Side-chain replacements in a nanobody against a Helicobacter Fido domain

A protein surface that mixes charged and nonpolar groups poses a chemical problem: a binder must cover the nonpolar patches without stripping water from charges it cannot pair. The largely helical site considered here, on a Fido domain-containing protein from Helicobacter acinonychis, was of this kind, with aspartate, glutamate, lysine and arginine lying among methionine, proline and leucine. The binder was a nanobody of 121 residues. All structures were computed, and the effect of each replacement was inferred from the modelled interface rather than measured.

Target sequence: MHEIENYRNFIPFILEFLERNRDIDEHLICHFHSVLMRNTLPDFGKFKNTYNEIIGAKKPTASPAMVQPRINDLCLKIQNDLALKLSNEEKLKKIAEHHIEFEEIHPFSDGNGRTGRALMFYQTIQYNLTPFL

Starting nanobody: QVQLVESGGGLVQAGGSLRLSCTASGYDIRIAVLAWYRQAPGKERELVAAIGAAGITNYADSVKGRFTISRDNTKNTVSLQMDSLKPEDTAVYYCNAQEPPGYDSPSKDFWGQGTQVTVSS

Residues were numbered sequentially along each chain, without an antibody numbering scheme. In the starting model, the binder's CDR1, CDR2 and framework residue L47 met the target between A65 and D73, while CDR3 reached target K59, R70 and the helical stretch from K93 to E104. Each step made one replacement in the reference, meaning the best design so far, and was judged against it.

The first step was S107T in CDR3, and the predicted binding call was a loss. Binder S107 had hydrogen-bonded to target K59 and E104, with a backbone hydrogen bond to K59 as well. Threonine kept the hydroxyl but added a methyl branch, which may have crowded this polar arrangement. The variant could not be placed reliably, so its contacts were unknown, and serine stayed.

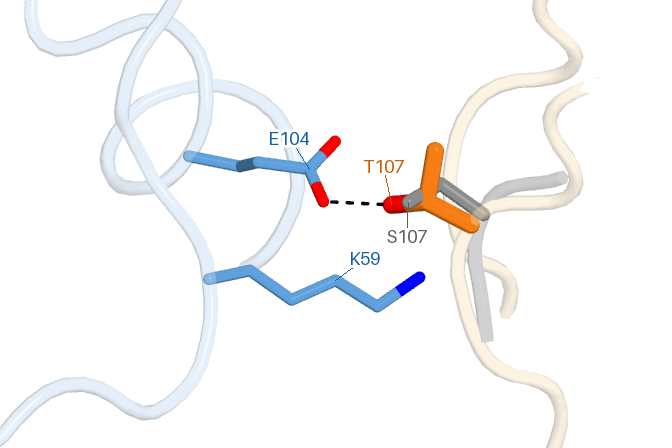
Binder S107T beside target K59 and E104, with the old side chain in gray, the new one in orange and target residues in blue. Dashes in these pictures mark polar contacts in a single prediction; the description keeps to bonds found in a majority of the models.

The Q98Y mutant, also in CDR3, was expected to bind far less avidly than the reference. Binder Q98 had formed a hydrogen bond with target R70, a natural pairing of an amide oxygen with a guanidinium group. With tyrosine, the model found no convincing arrangement of the complex. A larger, rigid ring probably could not put an acceptor in the same place, and glutamine was retained.

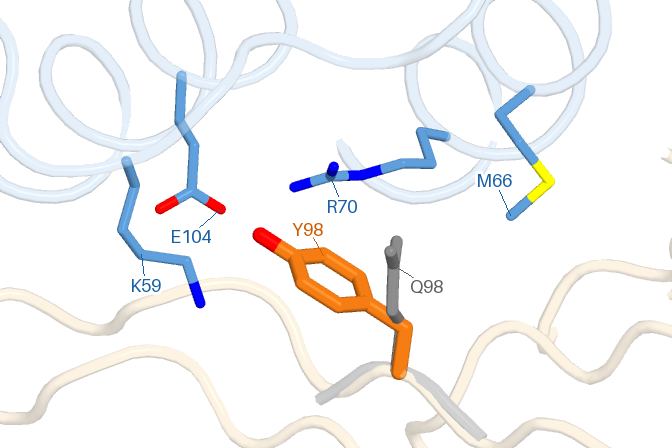
Binder Q98Y laid onto the earlier design's pose, with target K59, M66, R70 and E104.

Further along CDR3, the predicted consequence of Y103R for complex formation was a large loss. Binder Y103 had rested against target K93 and A96 while its backbone hydrogen-bonded to E97. Arginine removed the aromatic ring and would have brought a positive charge near the target lysine. Either could have mattered, but no dependable pose emerged to distinguish them, and the replacement was dropped.

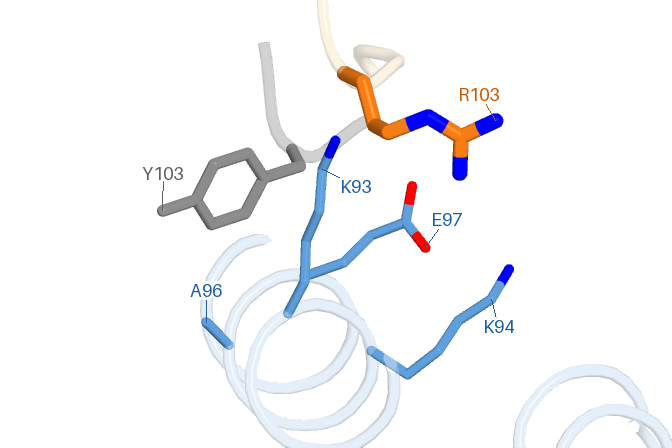
Binder Y103R laid onto the earlier design's pose, with target K93, K94, A96 and E97.

For D104V, at the neighbouring position, computed affinity fell sharply. Binder D104 had only grazed target K93, so direct contact did little to explain the result, and the valine variant's placement was uncertain. The aspartate may have offered a favorable charge near the lysine or supported the shape of the loop. It remained in the reference.

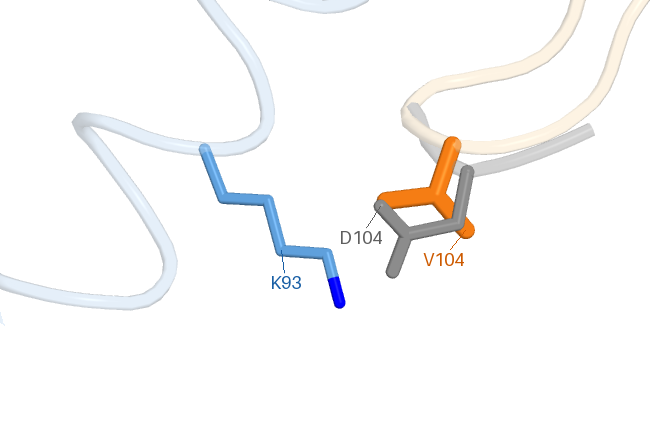
Binder D104V laid onto the earlier design's pose, with target K93.

The Y103F variant was predicted to be a much weaker binder than the reference. Phenylalanine preserved the ring that had lain against target K93 and A96 and lacked only the hydroxyl, yet the complex could no longer be modelled with confidence. This suggested that a ring alone was insufficient. The contacts did not reveal the hydroxyl's role, since the hydrogen bond to target E97 had involved the backbone. The starting design remained the reference.

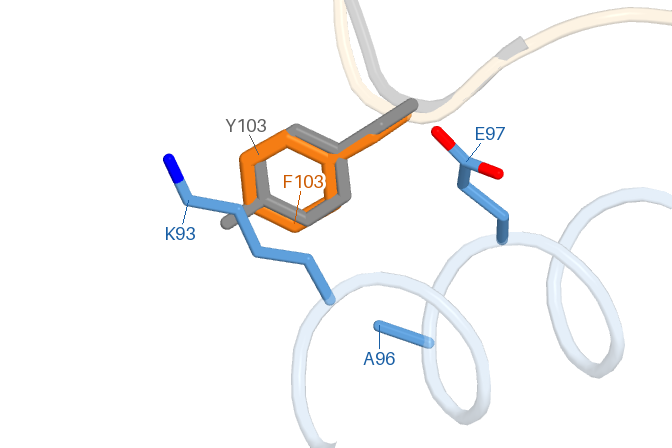
Binder Y103F with target K93, A96 and E97.

For A53R in CDR2, the predicted binding call was a large gain. Binder A53 had offered only a backbone hydrogen bond to target D73. Arginine kept that bond, lay against D73 and formed salt bridges with target D73 and E101. Its long, positively charged side chain thus joined acidic residues from separate helical stretches, a likely source of the improvement.

The surrounding contacts shifted too. Binder V33 moved from target M66 to D73, binder A50 gained contact with target P69, and binder I56 traded target P69 for L76. Binder A54 lost its backbone hydrogen bond to target D73. The A53R design became the reference.

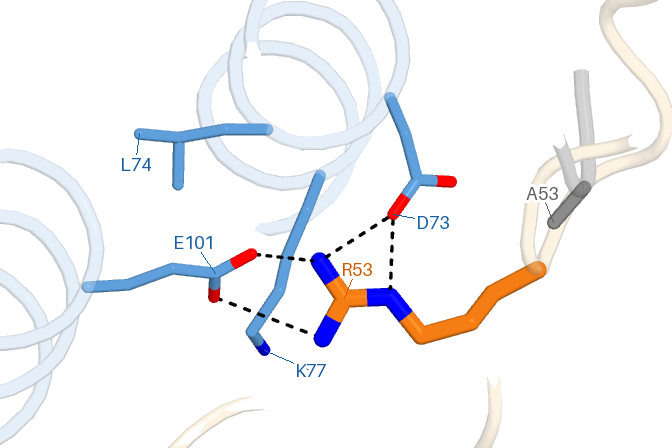
Binder A53R with target D73, L74, K77 and E101.

The Y103H mutant was expected to bind far less avidly than this new reference, in which binder Y103 still leaned on target K93 and A96. Histidine, with its smaller and more polar ring, yielded no trustworthy pose. Taken with the arginine and phenylalanine results, this suggested that the position needed tyrosine's combination of ring size and hydroxyl, and Y103 was kept.

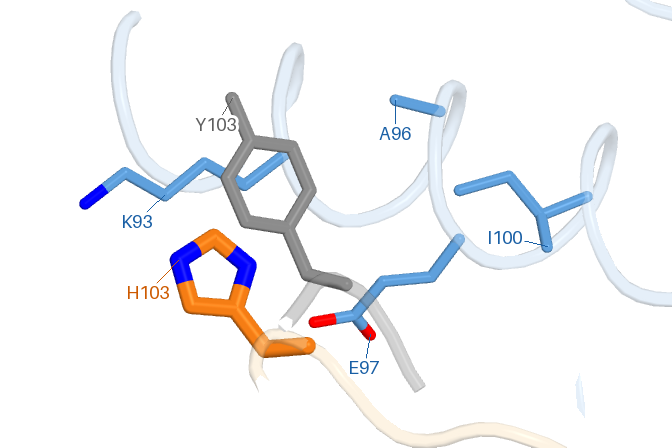
Binder Y103H with target K93, A96, E97 and I100.

Back in CDR2, the modelled effect of R53Y on complex formation was a large loss. Tyrosine offered bulk and a hydrogen-bond donor, but no positive charge with which to replace the salt bridges to target D73 and E101. The variant's position on the target was unresolved. Size alone apparently did not suit this acidic patch, and arginine stayed.

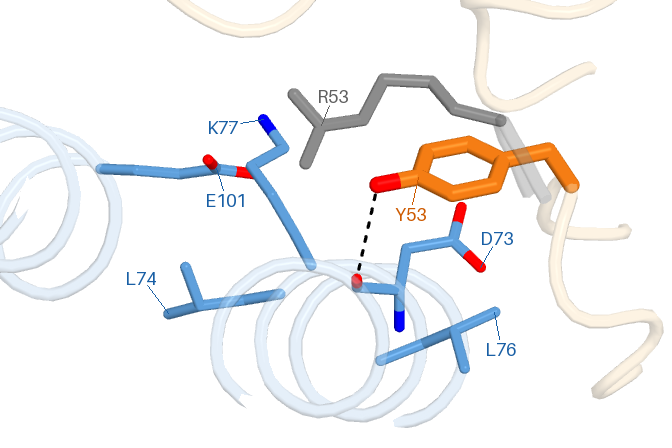
Binder R53Y with target D73, L74, L76, K77 and E101.

For the R53K variant, predicted affinity dropped steeply relative to the reference. Lysine preserved the charge, but the model did not settle on a reliable complex. Arginine reaches farther and spreads its hydrogen-bond donors across a flat guanidinium group, a geometry that may have been needed to span target D73 and E101. The reference was unchanged.

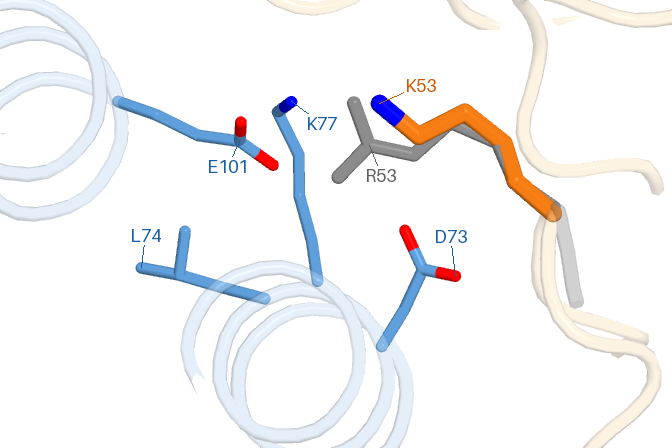
Binder R53K laid onto the earlier design's pose, with target D73, L74, K77 and E101.

The G102S variant, in CDR3, was modelled as a weaker binder than the reference. Binder G102 had lightly brushed target E97 and I100, whereas serine brushed only E97. Elsewhere, backbone hydrogen bonds appeared from binder A54 to target D73 and from binder Y103 to target E97, and binder I56 gained contact with target N72. These additions did not explain a loss. Glycine may have allowed a backbone turn that serine strained, and it was retained.

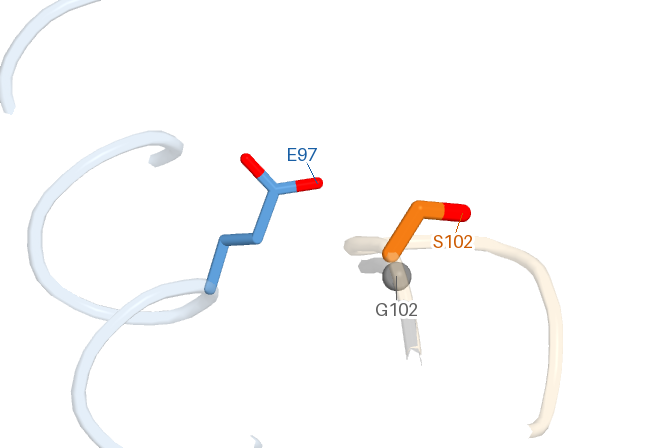
Binder G102S with target E97.

The predicted binding call for I56L in CDR2 was a gain. In the reference, binder I56 had sat against target L76, and leucine kept that contact while also reaching target N72. The side chains are equal in size and both nonpolar, but leucine branches one carbon farther from the backbone, which probably fitted this stretch of helix better. I56L was carried forward with A53R as the reference.

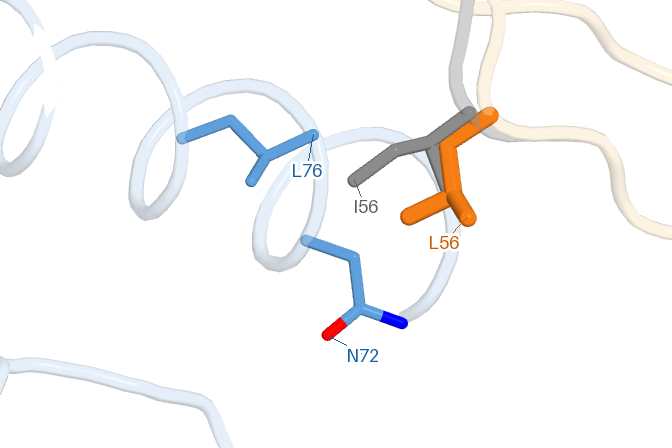
Binder I56L with target N72 and L76.

The R53A mutant, which restored the original alanine while keeping L56, was expected to bind far less avidly than the reference. The backbone hydrogen bond to target D73 survived, but the packing against D73 and the salt bridges to D73 and E101 disappeared. Binder V33 returned from target D73 to M66, binder L56 shifted from target L76 to P69, binder A50 lost target P69, and binder A54 regained its backbone bond to target D73. This reversal suggested that R53 both supplied its own contacts and positioned its neighbours, and the arginine was kept.

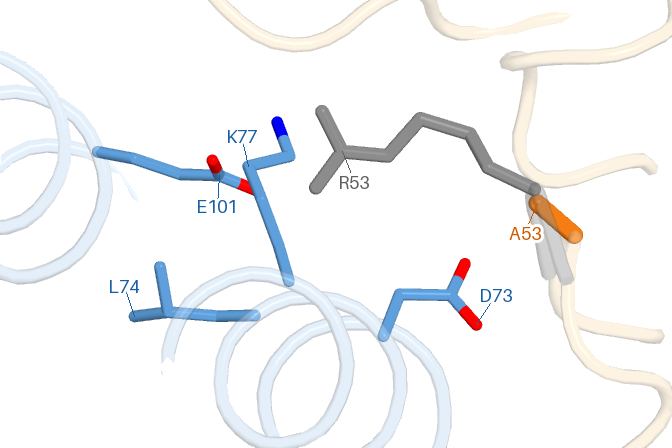
Binder R53A with target D73, L74, K77 and E101.

N58A, in CDR2, made about no difference to predicted complex formation. Alanine lay against target P69 as asparagine had, although binder S107 lost its backbone hydrogen bond to target K59. The amide at binder position 58 therefore seemed dispensable in this background. With no clear gain from the replacement, the reference kept N58.

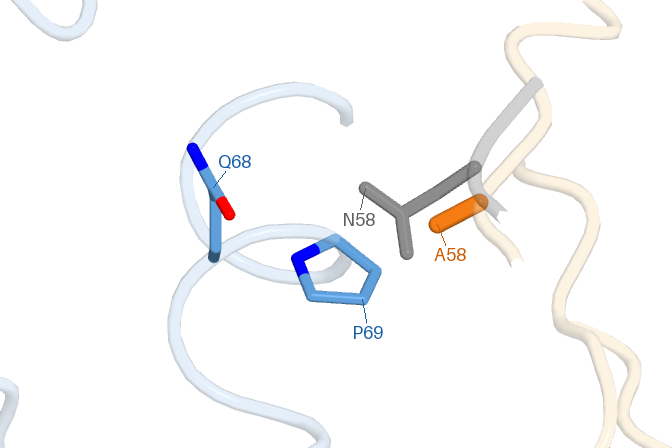
Binder N58A with target Q68 and P69.

For the G102Q variant in CDR3, computed affinity fell far below that of the reference. Glutamine, like glycine, made only glancing contact with target E97 and I100, so the contacts offered no explanation. Serine had been unfavorable here and the larger glutamine was more so, consistent with a loop that needed glycine's flexibility or small size. The replacement was discarded.

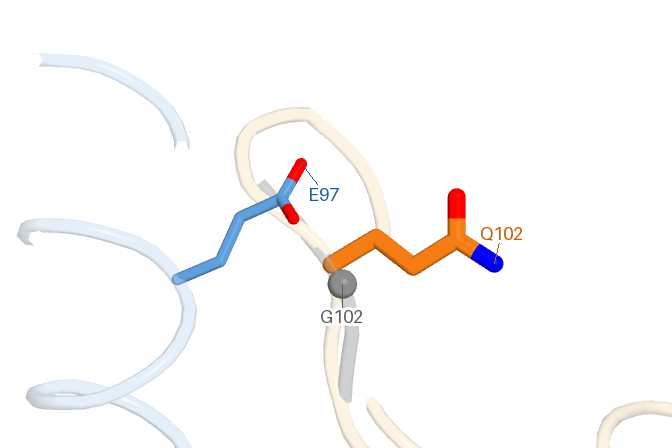
Binder G102Q with target E97.

The G52Y variant, in CDR2, was predicted to be a much weaker binder than the reference. Binder G52 had just skimmed target D73. Tyrosine hydrogen-bonded to the backbone of target A65 and rested on P69, but the nanobody sat in a different pose. The ring probably could not fit the earlier arrangement, and its new contacts apparently did not repay the move. Glycine stayed.

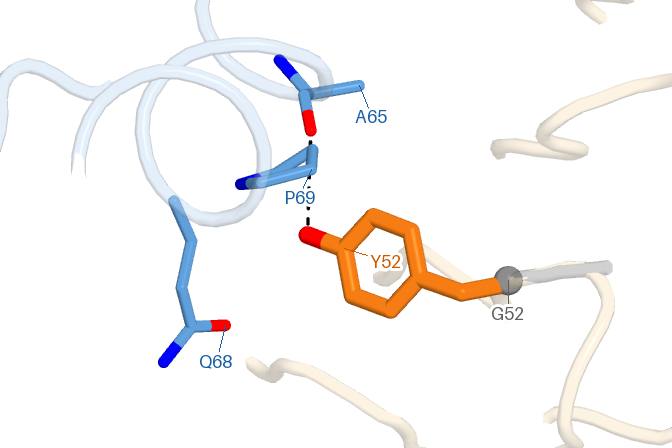
Binder G52Y with target A65, Q68 and P69, with the old binder laid onto the new pose.

The best design overall carried A53R and I56L. Its interface was modelled with confidence, and it was predicted to bind far better than the starting nanobody.

Final nanobody: QVQLVESGGGLVQAGGSLRLSCTASGYDIRIAVLAWYRQAPGKERELVAAIGRAGLTNYADSVKGRFTISRDNTKNTVSLQMDSLKPEDTAVYYCNAQEPPGYDSPSKDFWGQGTQVTVSS

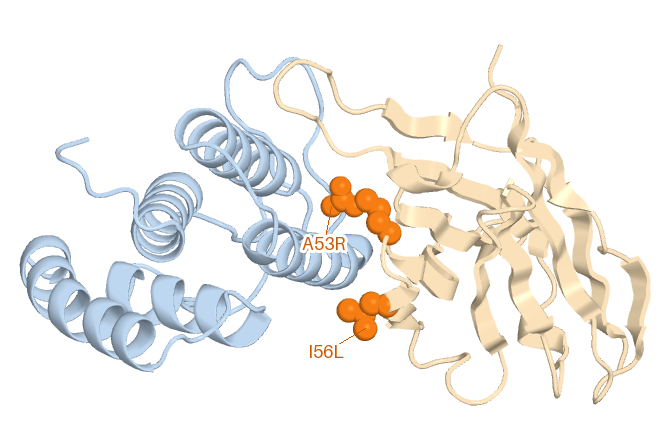
The whole final complex, with the target in pale blue, the binder in pale orange and the side chains from A53R and I56L as orange spheres.

Against this target, the predictions favored arginine at binder position 53, bridging target D73 and E101, and neither lysine, tyrosine nor alanine could stand in for it. They preferred leucine to isoleucine at binder position 56, against target N72 and L76. In CDR3 they favored glutamine at 98 for target R70, tyrosine at 103 for target K93, A96 and E97, and a small, unbranched serine at 107 for target K59. Binder V33, L47, A50, P100 and P101 supplied further packing but were never varied, while position 58 tolerated alanine.

The predictions argued against adding side chains at binder G52 or G102 and against exchanging D104 for a nonpolar residue such as valine, even though these positions made little contact with the target. They also gave reason to distrust seemingly conservative replacements such as R53K, Y103F and S107T, where the exact shape and polar groups of the side chain appeared to matter.